Biochemist: A tryptophan stands out on one helix of our target, a bacterial ABM domain-containing protein. The binder is a nanobody, and both chains are numbered sequentially, without an antibody scheme.

The target: MPYIAMNNFQVSADQAEQFEERWRKRRSFLQDVPEFEHFQLLRGDEQEGIVHYVSHSTWASKDAFIDWTHSDSFVQAHRGDPIPKGMLQGHPQLECFDVVHIAD

The starting nanobody: QVQLQESGGGLVQAGGSLRLSCAASGSSPLIFAMGWYRQAPGKEREFVAGITSGGTTDYADSVKGRFTISRDNAKNTVYLQMNSLKPEDTAVYYCAVASYIDWYVELDDEDDYQYWGQGTQVTVSS

The two are predicted to dock like this:
């Protein structure tokens, strides 16, 4: 059953372009990760100086996602500079879902 | 949402040992980093030890060589083995976890931890 991981970010609007640039420049090992399917960075509308972003990944199964989080690829994807203080408002919030229906 | 349940605190004589446990549960069992902080009366809360899901550890200088952090990923449980305890180790010990998956988490930066336990008292008598 496909599995979706979404991490939710609240980003200061004056740093939104820098936030997106960090994602474009991030070294990614996802192409080599077993059963990884798709990644998207989503941007919501700005509200009161904050932009909501979602990192959205699709996996062939929940086990594939969890196995990735324990792998060397995951560690390497998370090495690098910490996100600058003040770019994020509050902590990111992870939400994960089984895909129980697809309409075609 | 992650719920934390700490255990293993208590009274122990100086030079003794104690093992703290913290189990994380909730709708998403994915926990990237787990750590221990402590707060003595009249002092600020301070980092003790942290561990990532991949096994990377960090320790405060004051506990290096005496404390060992470990985790059981299958149970989402973190442990703190505390040996050679001293009266200055007396504090409330807090478990903390972070479930970030997109960037680096600094184990000794308490602002990076999303969820916190209620704390367990450790008292070391002379």
């Amino acid at each position: 059953m496909p599995y979706i991981a979404m991490n939710n970010f609240q980003v200061s609007a004056d740093q939104a372009e820098q936030f997106e640039e960090r994602w474009r420049k991030r070294r990614s090992f996802l192409q080599d990760v077993p059963e990884f399917e798709h990644f998207q960075l989503l941007r919501g509308d700005e509200q009161e100086g904050i932009v909501h972003y979602v990192s959205h990944s699709t996996w062939a199964s929940k086990d594939a996602f969890i196995d990735w989080t324990h792998s060397d690829s995951f560690v390497q994807a998370h090495r690098g500079d910490p996100i600058p203080k003040g770019m994020l408002q509050g902590h990111p919030q992870l939400e994960c879902f089984d895909v129980v229906h697809i309409a075609d | 949402q992650v719920q934390l349940q700490e255990s293993g605190g208590g009274l122990v004589q100086a030079g003794g040992s104690l093992r703290l446990s913290c189990a994380a549960s909730g709708s998403s069992p994915l926990i990237f980093a787990m750590g221990w902080y402590r707060q003595a009366p009249g002092k600020e809360r301070e980092f003790v030890a942290g561990i990532t899901s991949g096994g990377t550890t960090d320790y405060a200088d004051s506990v290096k060589g005496r404390f060992t952090i470990s985790r059981d990923n299958a149970k989402n449980t973190v442990y703190l083995q505390m040996n050679s305890l001293k009266p200055e180790d007396t504090a409330v010990y807090y478990c903390a976890v972070a479930s970030y998956i997109d960037w680096y988490v600094e184990l000794d930066d308490e602002d990076d931890y999303q969820y916190w336990g209620q704390g367990t008292q450790v008292t070391v008598s002379s």

Structural biologist: That tryptophan is the target's W23. Every structure and outcome here is a computed prediction, with nothing measured experimentally. Each round alters the template, meaning the best design so far.

Biochemist: The starting nanobody has no reliable placement, so D109 in its CDR3 has no assignable contacts. Could D109Y weaken the interaction?

Structural biologist: Unlikely; it is predicted to stay similar. The tyrosine rests against the target's K85 without evident benefit, so the template is unchanged.

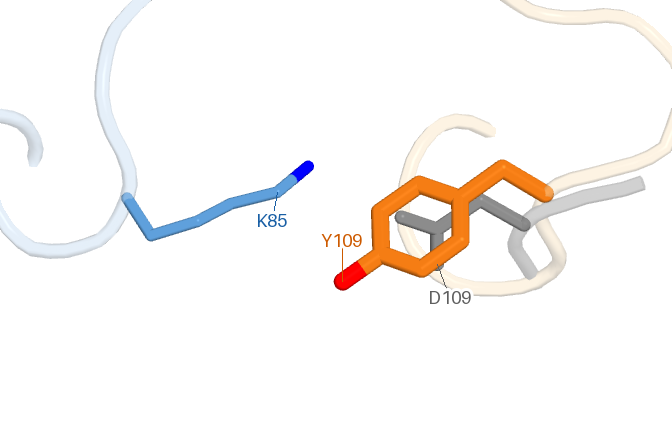
D109Y beside target K85, with the old side chain gray, the new one orange and target residues blue. These views use one predicted model apiece and draw its polar contacts as dashes; a bond that most other predictions lack is treated as absent in the text.

Biochemist: What do Y100V, D111G and Y113T, at equally unplaced CDR3 positions, do to the strength of the complex?

Structural biologist: They are predicted to weaken it and are dropped. The binder still has no dependable position, so contacts cannot explain why.

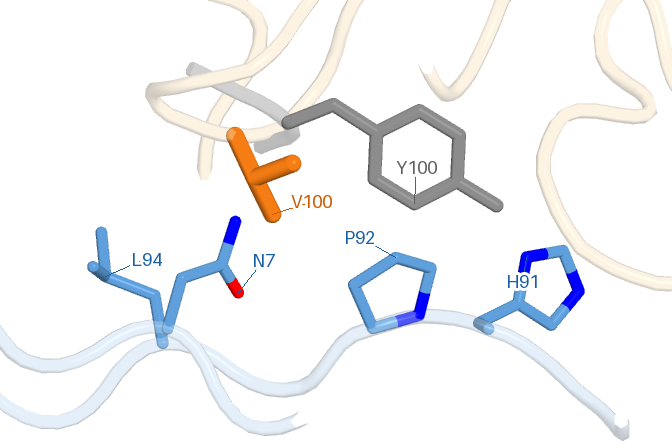
Y100V with target N7, H91, P92 and L94.

Biochemist: Weaker or stronger: the starting binder with S28N in CDR1 and G54E in CDR2?

Structural biologist: Stronger, by prediction, and this becomes the template. The binder now has a defined position, with N28 grazing target L94 and E54 against target V75, though close to the like charge of target D72. Either substitution could be responsible.

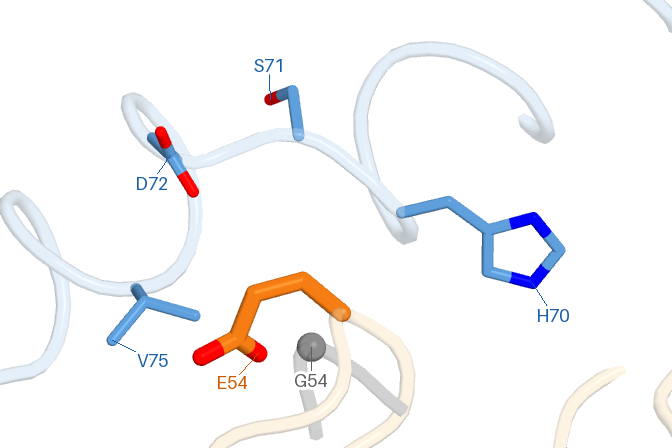
G54E with target H70, S71, D72 and V75.

Biochemist: Binder D102 now hydrogen-bonds to target N7 and S55, lies against F9 and W23, and has backbone hydrogen bonds with R26 and H78. Binder Y113 has a backbone bond with target H91. Does D102T with Y113V help or hurt?

Structural biologist: It hurts predicted binding, and the placement becomes uncertain again. Losing the aspartate's polar network is a plausible cause, though Y113V may contribute.

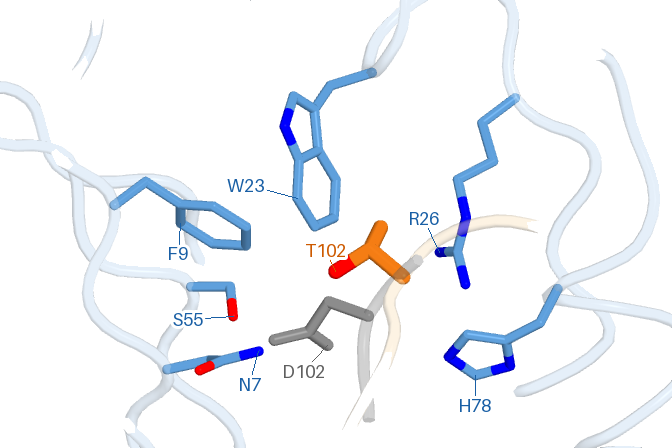
D102T with target N7, F9, W23 and S55.

Biochemist: Next door, binder I101 contacts target N7, F65 and L94, with a backbone bond to H78. Could I101V together with D102T weaken the interaction?

Structural biologist: Yes, that is the prediction, again without a reliable placement. Both rejected pairs share D102T, which casts suspicion on it, but valine also offers less nonpolar surface than isoleucine.

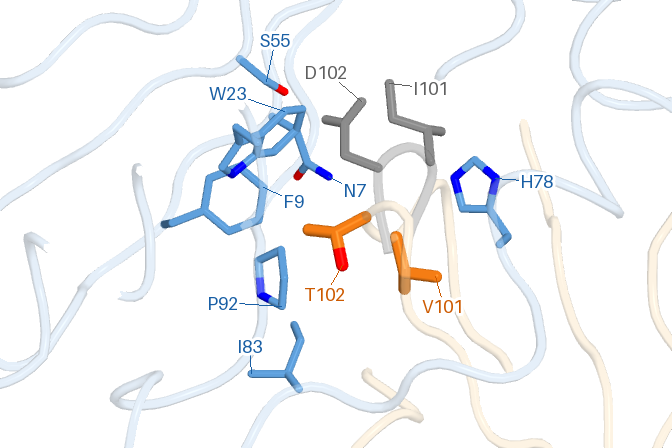
D102T and I101V with target N7, F9, W23, S55 and H78.

Biochemist: Binder T52 in CDR2 has no steady partner. Y100 hydrogen-bonds to target H91 and lies against it and P92, W103 touches target F19, R22, W23 and I83, and Y113 has its backbone bond. What do T52N, Y100D, W103F and Y113F do to the complex?

Structural biologist: They are predicted to strengthen it, and all join the template. D100 hydrogen-bonds to target N7 and still touches P92, while F103 settles against target F9, W23 and D81 through P84. N52 has no steady contact, and F113 only brushes H91. Binder Y104 also pairs its backbone with those of target D81 and I83, and binder D111 meets target K85. CDR3 seems to fit better, but no single substitution can be credited.

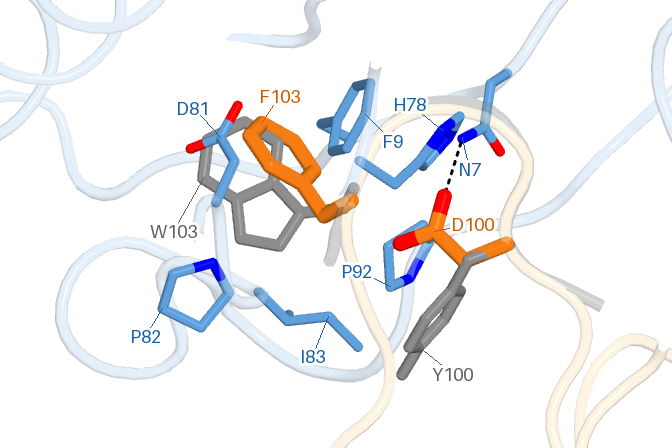
W103F and Y100D with target N7, F9, D81, P82, I83 and P92.

Biochemist: Binder S99 grazes target L94, I101 and F103 sit as described, and D112 touches target I83 and forms a salt bridge with K85. Weaker or stronger with S99D, I101K, F103R and D112N?

Structural biologist: Far weaker in the prediction, with no trustworthy placement, so the template stays. Putting lysine among nonpolar side chains may be costly, as may losing the salt bridge.

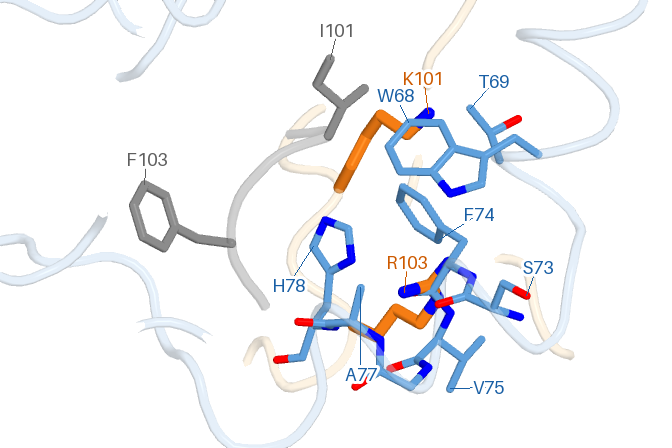
F103R and I101K, laid onto the earlier design's pose, with target W68, T69, F74 and H78.

Biochemist: Take I101 alone, against target N7, F65 and L94. Does I101T help or hurt?

Structural biologist: It hurts predicted binding badly and is dropped. Threonine keeps the backbone bond to H78 but loses that packing. Binder F32 also leaves target T69, among other losses, although D102 gains a salt bridge with target R26. A smaller, polar side chain probably fills this largely hydrophobic pocket poorly.

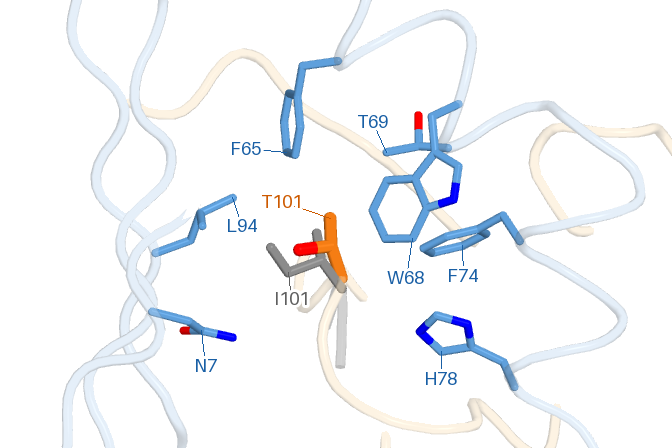
I101T with target N7, F65, H78 and L94.

Biochemist: Binder S99 only skims target L94. Could S99N weaken the interaction?

Structural biologist: Unlikely; it is expected to strengthen it, and it enters the template. N99 itself only grazes target N7 and L94, so the benefit may come through CDR1. There N28 gains a hydrogen bond to the backbone of target C96, L30 meets that cysteine, and F32 reaches target F65.

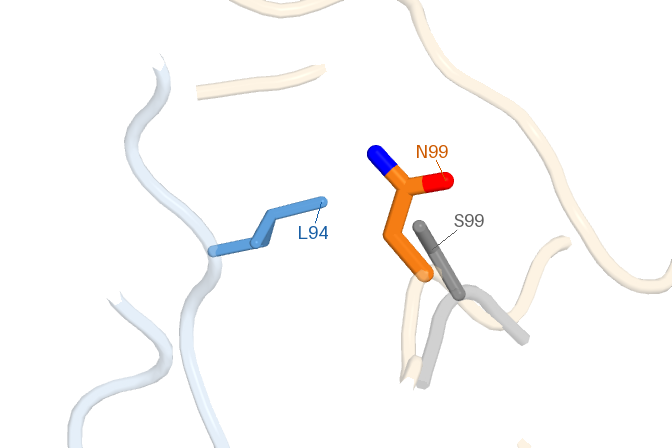
S99N beside target L94.

Biochemist: Binder E54 still touches target V75 near D72, A98 has no steady contact, and F103 lies against target F9, F19, W23 and D81 through P84. What do E54I, A98T and F103K do to the complex?

Structural biologist: They strengthen it in the prediction, and all carry forward. I54 rests on target H70, S71 and V75, T98 has no steady partner, and K103 just brushes target A77 and H78. Binder F32 and I101 gain target F74, and N52 gains V75, while CDR1 gives up C96 and L30 leaves F65. Replacing a repelled carboxylate with a nonpolar group may outweigh the lost aromatic packing, but that substitution is not isolated.

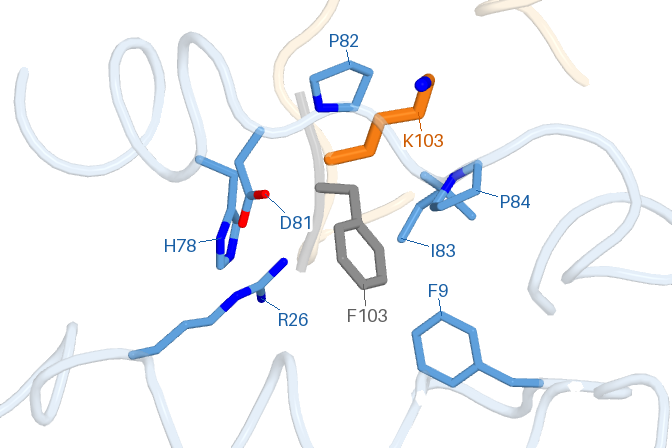
F103K with target F9, H78 and D81 through P84.

Biochemist: Binder D102 still bonds to target N7 and S55, against F9 and W23. Weaker or stronger with D102E?

Structural biologist: Predicted to be much weaker, so aspartate stays. Glutamate touches target F9, W23 and I83 and forms a salt bridge with R26, but the bonds to N7 and S55 disappear, as does binder F113's backbone bond to H91. The charge is unchanged, so the extra methylene probably carries the carboxylate past its partners.

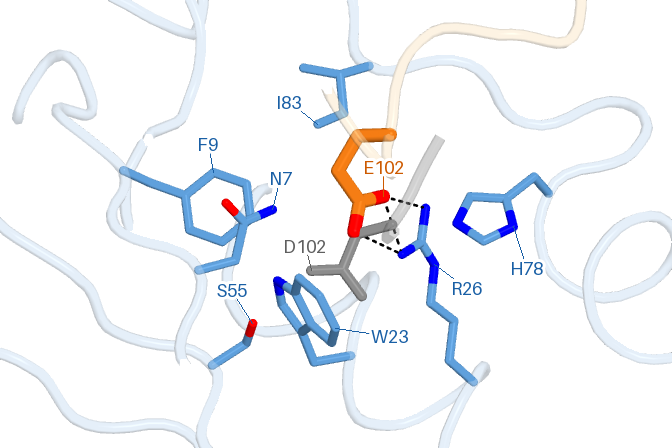
D102E with target N7, F9, W23, R26 and S55.

Biochemist: Binder F32 contacts target T69, F74 and L94, and I101 now sits among target N7, F65, W68, F74 and L94. Does F32Y with I101F help or hurt?

Structural biologist: It hurts modelled binding greatly, and neither is kept. Y32 retains only F74. F101 touches T69, F74 and L94 and has a backbone bond to H78, but loses N7, F65 and W68. The ring may fit the pocket poorly, though the new hydroxyl at 32 could also matter.

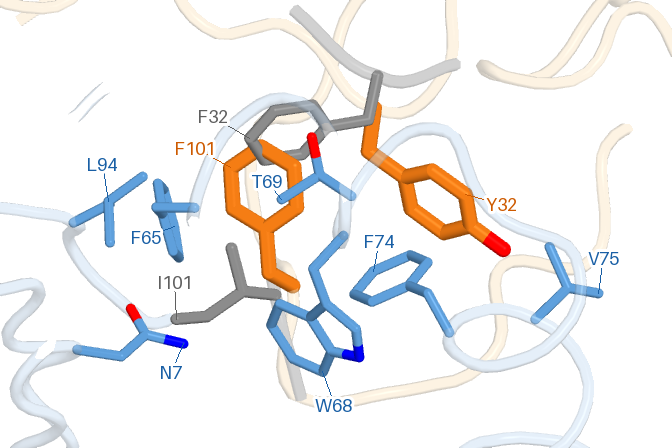
I101F and F32Y with target F65, W68, T69, F74 and L94.

Biochemist: Y115, at the end of CDR3, hydrogen-bonds to target Q93. Could Y115W weaken the interaction?

Structural biologist: Yes, it is predicted to, so tyrosine stays. Tryptophan hardly reaches Q93, binder N28 loses its bond to the backbone of target L94, and Y104 leaves target Q76. The indole apparently cannot reproduce the tyrosine's hydrogen-bonding geometry.

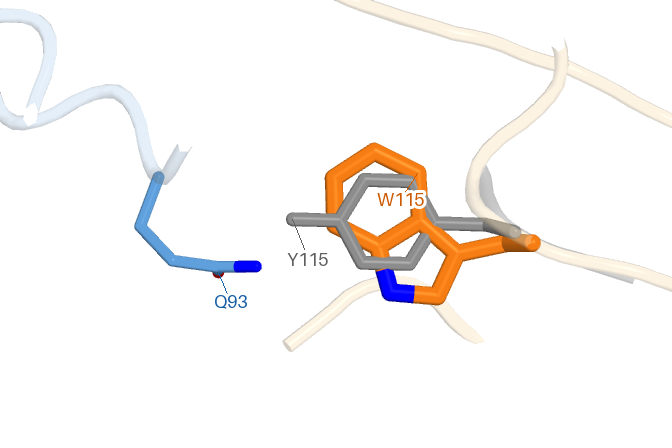
Y115W beside target Q93.

Biochemist: Binder D100 bonds to target N7 and leans on P92. What does D100Q do to the strength of the complex?

Structural biologist: It weakens the computed complex and is set aside. Glutamine makes only glancing contact with target F74, H91 and P92. Binder L30, I101 and Y104 lose target I66, F65 and H78, respectively. The short carboxylate's bond to N7 may help seat the loop.

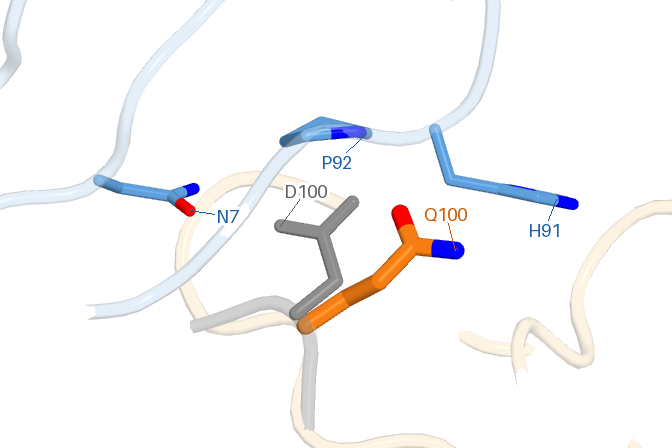
D100Q with target N7, H91 and P92.

Biochemist: Binder I54 covers target H70, S71 and V75, N99 rests on target L94, I101 fills its pocket, and D111 skims target H91. Weaker or stronger with I54M, N99L, I101Y and D111S?

Structural biologist: Far weaker by prediction, so the template holds. The binder shifts, M54 keeps only V75, and L99 and S111 just graze L94 and H91. Y101 keeps the isoleucine's neighbours and adds a backbone bond to H78, yet binder F32 loses T69 and L94, and L30 trades I66 for T69. The bulkier tyrosine may displace CDR1, but the other substitutions could share the blame.

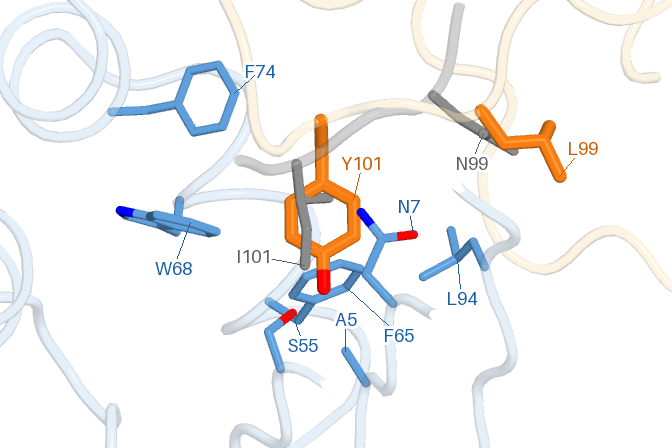
I101Y and N99L with target N7, F65, W68, F74 and L94.

Biochemist: Binder N28 bonds to the backbone of target L94, while S53 bonds to that of target T69 and touches H70. Does N28S with S53N help or hurt?

Structural biologist: It hurts predicted binding severely. N53 keeps the serine's contacts, but S28 only brushes L94, and binder I101 loses target W68. Serine may be too short to bond from position 28, though a cost from S53N cannot be excluded.

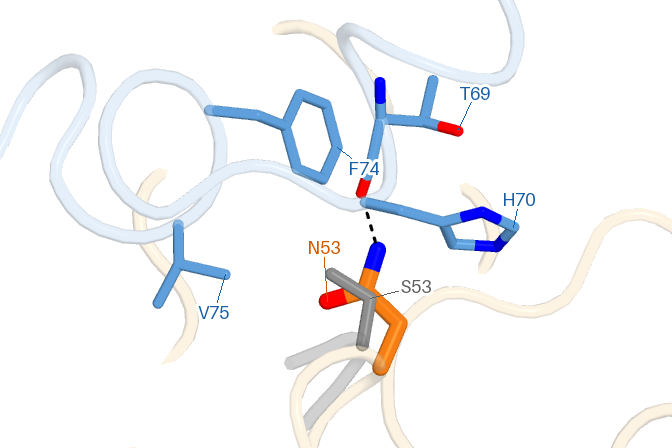
S53N with target T69, H70, F74 and V75.

Biochemist: Which design comes out best overall?

Structural biologist: The template from round ten, carrying S28N, T52N, G54I, A98T, S99N, Y100D, W103K and Y113F. It is predicted to bind far better than the start, with a confidently modelled interface.

Its sequence: QVQLQESGGGLVQAGGSLRLSCAASGSNPLIFAMGWYRQAPGKEREFVAGINSIGTTDYADSVKGRFTISRDNAKNTVYLQMNSLKPEDTAVYYCAVTNDIDKYVELDDEDDFQYWGQGTQVTVSS

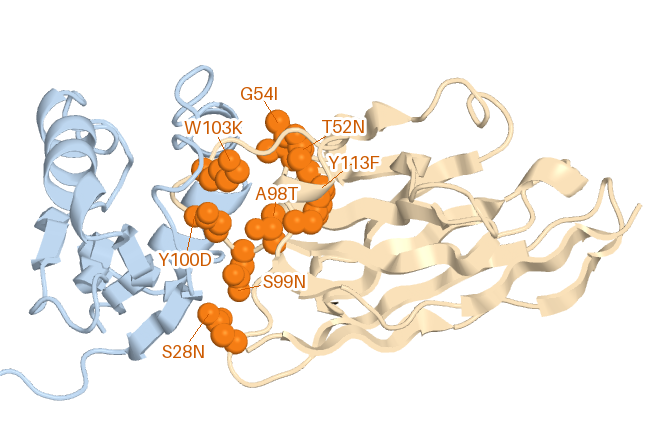
The final complex, with the target pale blue, the binder pale orange and side chains that differ from the start as orange spheres.

Biochemist: So what does this target want from a binder?

Structural biologist: The predictions favor a CDR3 with isoleucine at 101, tucked among target F65, W68, F74 and L94, between short aspartates. D100 bonds to target N7, and D102 to N7 and S55 beside W23. Single substitutions support each of these, as well as asparagine at 99 and tyrosine at 115, which bonds to target Q93.

With less certainty, since they changed alongside other positions, the predictions favor asparagine at 28 for the L94 backbone, phenylalanine at 32 against T69 and F74, and isoleucine rather than an acid at 54, near target D72. They argue against polar, charged or aromatic replacements at 101, longer side chains in place of either aspartate, and tryptophan at 115. Even a new salt bridge to target R26 does not appear to make up for a poorer fit at 101 or 102.